# Side-chain changes in a minibinder against phenylalanyl-tRNA synthetase subunit alpha

The starting design is a 94-residue minibinder that sets its first strand, its first helix and nearby loops against a largely β-stranded surface of its target, phenylalanyl-tRNA synthetase subunit alpha. Every structure and outcome here is computed, and none rests on a measurement.

Target sequence: MKKDIEIPVAKDVHVVIIREWNDEFLSKDWNAYLINNRTDTIEMTIVVSKGFDEDKKTSTMRHGIGVLEPKSFRKIEFLQEEVLALNNEFFVTFFAENKLFEKRFLFPKHTIAEDRLTTIPIIDKEGILAKD

Starting design: SLDRQIEILDLQVSRKGDIATAILDFKSKRPLTQDQLAEVTNAFQLQLGDIVKDDPEARVKPGDGVDFVGVKVEDLGDNVFRLTHDFKVTPPGQ

The two are predicted to dock like this:
Amino acid sequence: MKKDIEIPVAKDVHVVIIREWNDEFLSKDWNAYLINNRTDTIEMTIVVSKGFDEDKKTSTMRHGIGVLEPKSFRKIEFLQEEVLALNNEFFVTFFAENKLFEKRFLFPKHTIAEDRLTTIPIIDKEGILAKD
Amino acid sequence: SLDRQIEILDLQVSRKGDIATAILDFKSKRPLTQDQLAEVTNAFQLQLGDIVKDDPEARVKPGDGVDFVGVKVEDLGDNVFRLTHDFKVTPPGQ
Repeated sequence: MKKDIEIPVAKDVHVVIIREWNDEFLSKDWNAYLINNRTDTIEMTIVVSKGFDEDKKTSTMRHGIGVLEPKSFRKIEFLQEEVLALNNEFFVTFFAENKLFEKRFLFPKHTIAEDRLTTIPIIDKEGILAKD
Repeated sequence: SLDRQIEILDLQVSRKGDIATAILDFKSKRPLTQDQLAEVTNAFQLQLGDIVKDDPEARVKPGDGVDFVGVKVEDLGDNVFRLTHDFKVTPPGQ
């Protein structure tokens, strides 16, 4: 290691799209997950999701997540095949350290796809990261 | 903190005229005093103001002002409350 160690601060909350097996239907699902990669609990967490393209918008979904413990995750919603062809955006708001935090996660159309899978930290599964 | 005892049951957003409305149902794990209910309500006001700016059902355009107008608090029983927050949406240059 160098004398000056630069440690990346990964204190954030993330939305990821996970590809995982569904035993009930014997098929793979695309599921959106919220990850709390912080060392503290996040509270009053709300996720608003929407799908859109140039010509149409899907319905808006609103999820009251509430409390999410440190280094944990929770399923937000199942993504149906038809929304994969849309842009999908997740707006996350939560309280931590008595402060309001907000973050937006965009998955451009056609980017939620098998050939784009990568390993997702914290969740021991493959998935899709949001656009920078 | 009181926030850790709050379960969010439902959130609806709508727009009528120049008023965007967020209706939020929550359940508290323990009974709330009036002061605690006011504190929770004020925290949601800040959060819902930002959500309203983002939510397509509020029809807020880039550059619009969004200003809190008022809140109605309904006690639905069993530590469940409905908050109705109204926000005025103003075009740029107003």

At the center, binder I8, F44, Q47 and I51 gather around target M44 and I46. On one side, the binder's N-terminal loop meets target E43. On the other, binder D54 and D55 face the positive charges of target K50, R104 and R62.

## 1. I8N

What happens when I8N puts an amide on the binder's first strand?

The candidate scores far below the starting design. Binder I8 rests against target M44, I46 and G64, whereas the asparagine version has no reliable bound pose. A polar group probably suits this nonpolar patch poorly, and I8 stays.

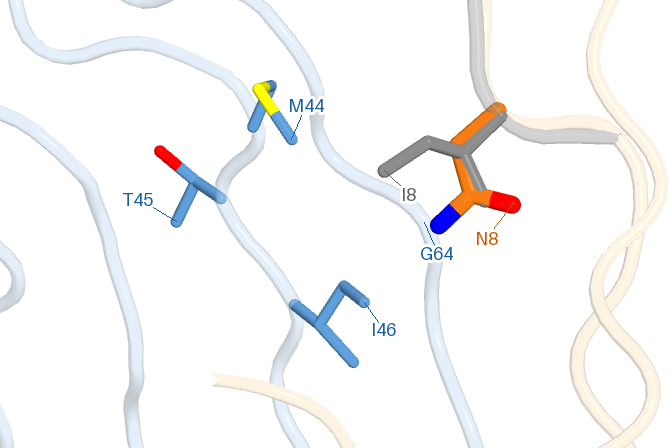
I8N laid onto the earlier pose near target M44, I46 and G64, with the old side chain gray, the new one orange and target residues blue. Each close-up shows one of several predicted models, with close polar atoms joined by dashes; the discussion ignores those that don't recur across predictions.

## 2. D50E

Does it matter if D50E lengthens an acidic side chain on the binder's first helix?

The change is predicted to improve binding. Binder D50 touches only target E102, a like charge. Glutamate remains near E102 but also reaches target I7 and F91, and this added packing may outweigh the loss of contacts from binder S1 and D3 to target E43. D50E is carried forward.

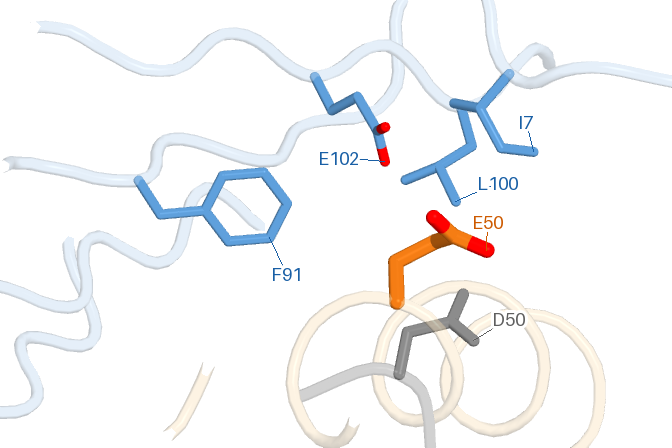
D50E with target I7, F91, L100 and E102.

## 3. Q47V

How does the helix fare with Q47V, which trades glutamine for a small branched residue?

Binding is predicted to be much weaker than in the best design so far. Binder Q47 hydrogen-bonds to target T93 and the backbone of M44 while lying against target I46, F95 and L100. Valine's side chain cannot form those bonds, a likely reason that no dependable pose emerges. Q47 is retained.

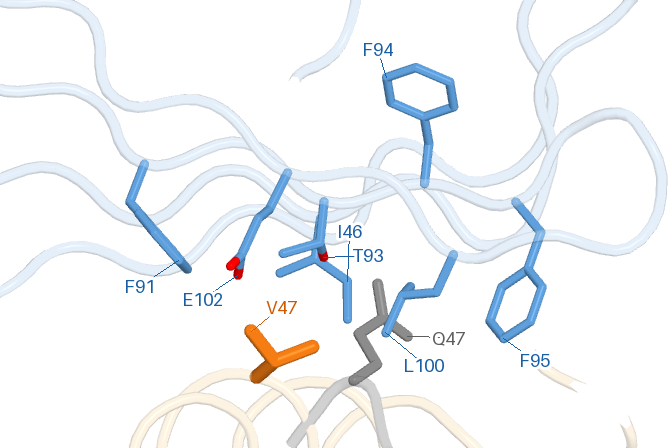
Q47V among target I46, T93, F95 and L100.

## 4. F44D

What follows when F44D replaces a ring on the helix with an acid?

The predicted effect is strongly negative, so F44 remains. The phenylalanine leans on target M44, which aspartate hardly reaches, and binder A43 loses its contact with that methionine too. The likely cost is exchanging nonpolar cover for a charge.

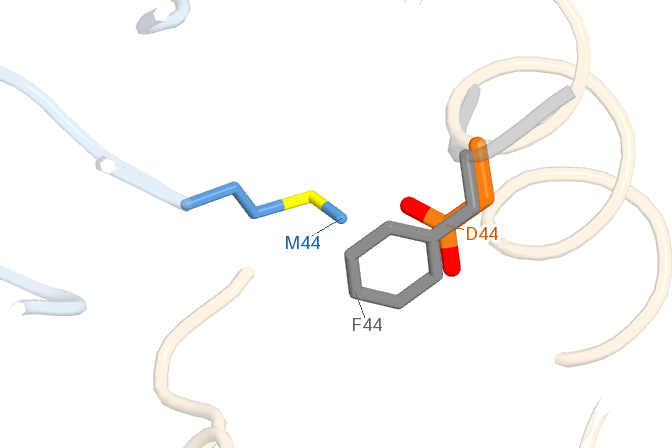
F44D beside target M44.

## 5. R4K

Can one positive residue stand in for another through R4K, in the binder's N-terminal loop?

This candidate scores far below the best design so far and is dropped. Binder R4 forms a salt bridge with target E43 and touches target M44; with lysine, the binder's placement becomes uncertain. Arginine's reach and broad hydrogen-bonding group may matter beyond its charge.

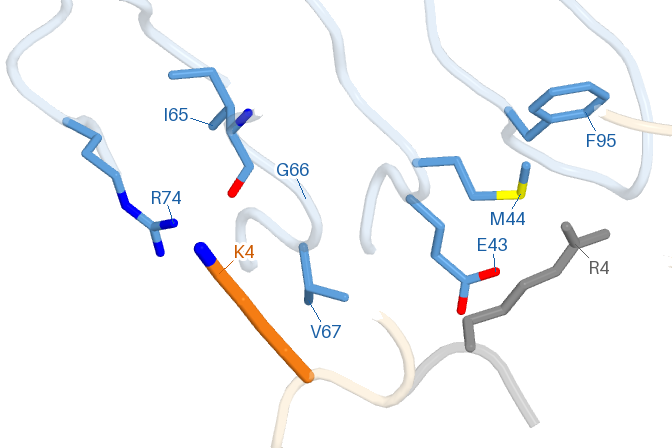
R4K laid onto the earlier pose near target E43, M44 and V67.

## 6. A43I

What does extra nonpolar bulk on the helix do in A43I?

It is predicted to diminish binding. Isoleucine touches the same target residues as alanine, M44 and F95, while binder E50 loses contact with target F91. The larger side chain may shift the helix without gaining a partner. Alanine stays.

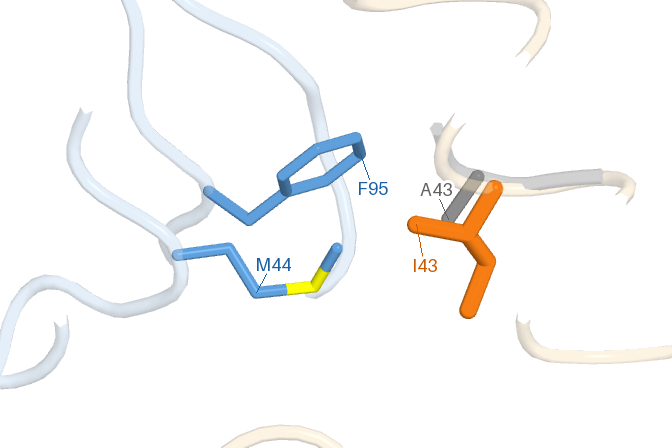
A43I next to target M44 and F95.

## 7. D3N

How does removing a charge from the N-terminal loop with D3N affect the design?

The candidate is predicted to bind more tightly. Binder D3 has no consistent target contact by this stage, whereas N3 lies against target E43 and M44. Binder S1 regains its hydrogen bond to target E43, binder R4 meets target T41, and binder L46 meets target I7, although binder A43 leaves target M44. Relief of repulsion from E43 plausibly lets the loop settle. D3N joins D50E in the best design so far.

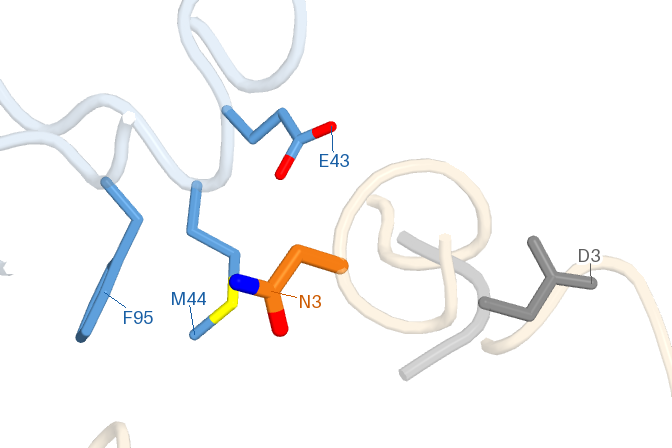
D3N with target E43, M44 and F95, the earlier binder laid onto the new pose.

## 8. L24V

What comes of shortening a residue on the binder's second strand with L24V?

Predicted binding is essentially unchanged. Binder L24 only grazes target I46, so there seems little to lose when valine makes no lasting contact. Elsewhere, binder A43 regains target M44 and binder L46 loses target I7. The change is not kept.

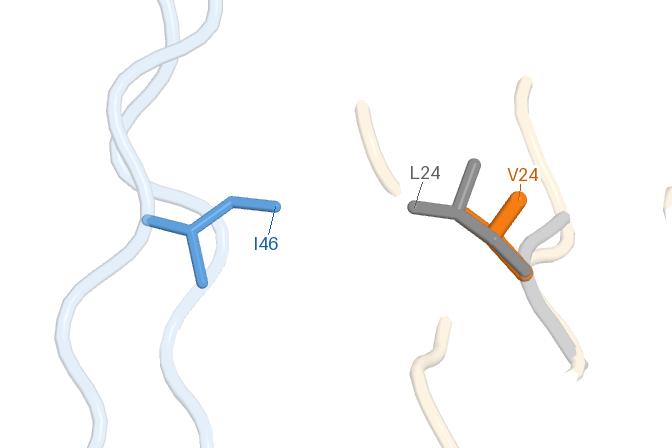
L24V near target I46.

## 9. I8V

How does the first strand respond to I8V, which removes one carbon?

The candidate scores about level with the best design so far, which keeps I8. Valine gives up target M44 but still meets target I46 and G64. Set beside I8N, this suggests that nonpolar character matters more here than exact size.

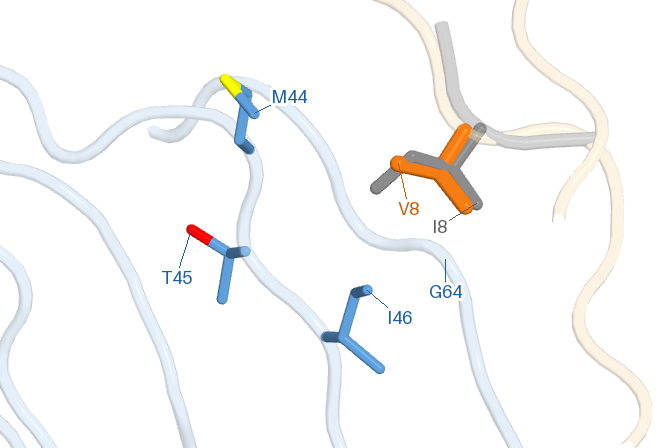
I8V with target M44, I46 and G64.

## 10. E50W

What if E50W exchanges the helix's glutamate for a large aromatic residue?

The change is predicted to impair binding, and E50 stays. Tryptophan removes the like-charge pairing with target E102, but of glutamate's target partners, I7, F91 and E102, it keeps only I7. A slender, flexible chain may fit this spot better than a rigid ring.

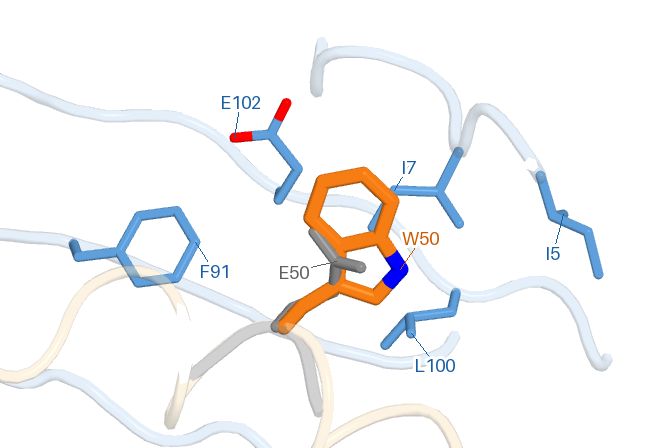
E50W among target I7, F91, L100 and E102.

## 11. E57R

What is the effect of E57R, a charge reversal in the loop after the helix?

The predicted effect is sharply negative, so the change is discarded. Binder E57 only brushes target R62, yet the arginine version finds no convincing pose. Repulsion from R62 is possible, but so slight a contact does not explain the size of the drop.

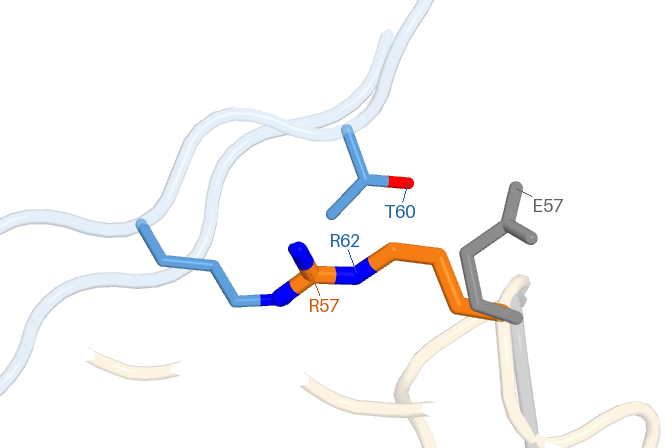
E57R laid onto the earlier pose near target T60 and R62.

## 12. Q47I

Where does Q47I, with a nonpolar side chain larger than valine, leave the design?

It scores far below the best design so far. Isoleucine cannot supply glutamine's hydrogen bonds to target T93 and the M44 backbone, and no reliable pose results. Both replacements point to a need for the amide, though their branching near the backbone may also strain the helix. Q47 is kept.

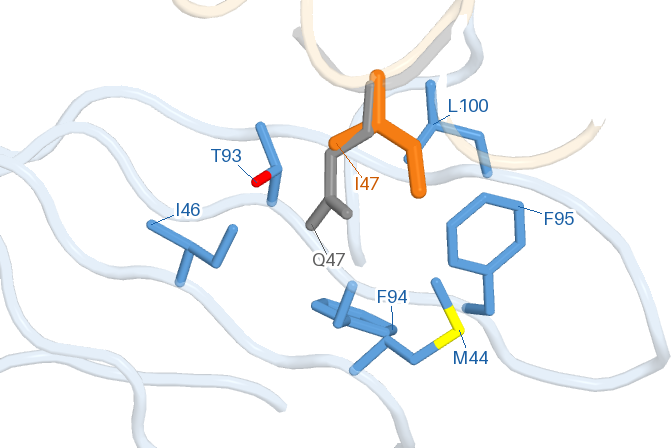
Q47I laid onto the earlier pose among target M44, I46, T93 and F95.

## 13. L46M

Does L46M, which puts a more flexible nonpolar chain on the helix, make a difference?

The predicted effect is neutral, and leucine remains. Binder L46 contacts target I7 and L100, while methionine merely skims target F95 and L100. The leucine's contacts therefore appear to contribute little.

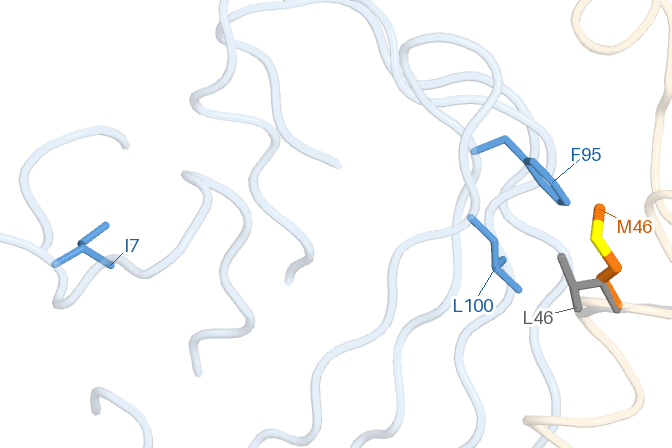
L46M with target I7, F95 and L100.

## 14. L11V

What happens when L11V trims a side chain on the first strand?

The candidate is predicted to bind about as tightly as the best design so far. Binder L11 touches target I46 and R62, and valine keeps only R62. Other binder residues also cover I46, which may make the loss tolerable. L11 stays.

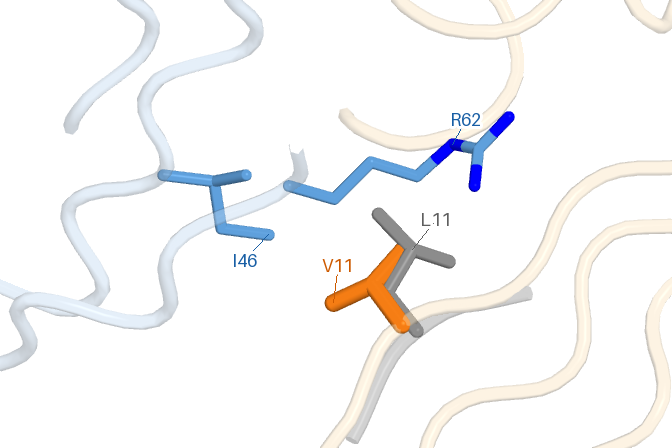
L11V beside target I46 and R62.

## 15. I51Y

How does the helix take an aromatic ring through I51Y?

The change is predicted to impair binding severely and is set aside. Binder I51 sits against target I46, while the tyrosine version cannot be placed with confidence. This central position probably lacks room for a large ring with a polar tip.

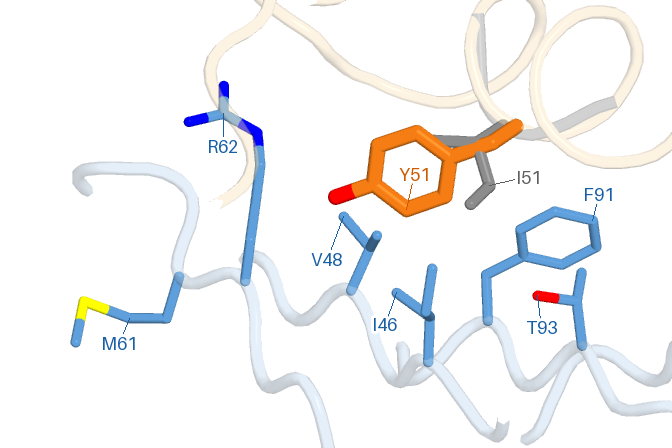
I51Y laid onto the earlier pose near target I46, V48, R62 and F91.

## 16. D54F

What results when D54F swaps an acid at the helix's end for phenylalanine?

The change is predicted to boost binding and is kept. Binder D54 forms a salt bridge with target R104 and touches target F91, but lies near the like charge of target E89. Phenylalanine preserves the backbone hydrogen bond to target K50 and nestles among target V48, K50, E89, F91 and R104. Broader packing and less repulsion apparently outweigh losing the salt bridge and binder L11's contact with target I46.

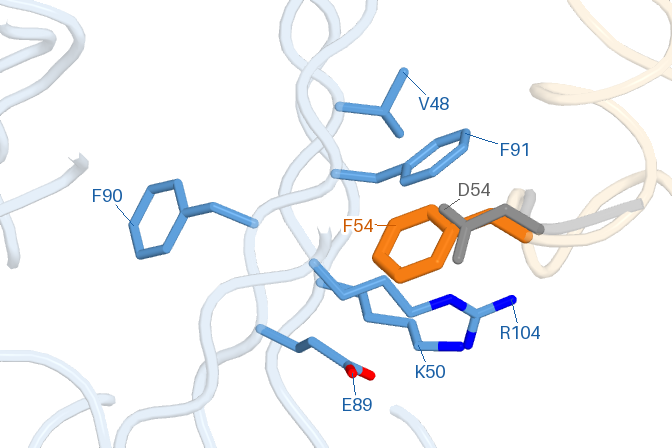
D54F among target V48, K50, E89, F91 and R104.

## The final design and what the target favors

The best design overall carries D3N, D50E and D54F, and its predicted binding is far stronger than that of the start.

Final design: SLNRQIEILDLQVSRKGDIATAILDFKSKRPLTQDQLAEVTNAFQLQLGEIVKFDPEARVKPGDGVDFVGVKVEDLGDNVFRLTHDFKVTPPGQ

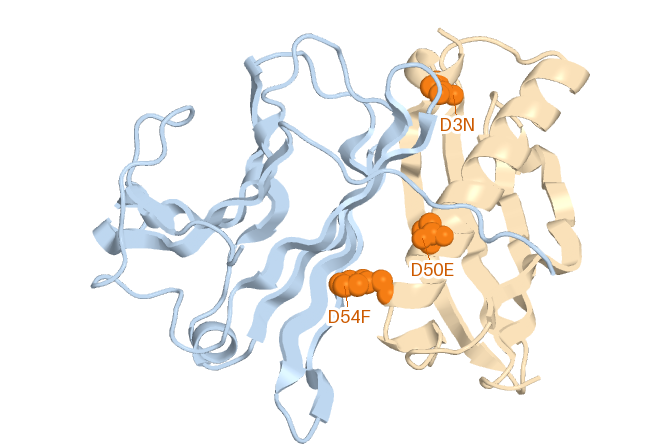
The whole final complex, with the target pale blue, the binder pale orange and the side chains changed by D3N, D50E and D54F as orange spheres.

The predictions favor nonpolar cover over target M44 and I46, supplied by isoleucine or valine at binder position 8, phenylalanine at 44 and isoleucine at 51. Amid these, they favor glutamine at 47, which hydrogen-bonds to target T93 and the M44 backbone.

Around that center, they prefer a neutral asparagine at binder position 3 and arginine at 4 beside target E43, glutamate at 50 reaching target I7 and F91, and phenylalanine at 54 against target V48 and F91. Binder positions 11, 24 and 46 tolerate the modest nonpolar swaps tried.

The changes to avoid in the binder, on these predictions, are polar or charged residues at 8 and 44, branched nonpolar residues at 47, bulky replacements at 43, 50 and 51, lysine at 4 and arginine at 57.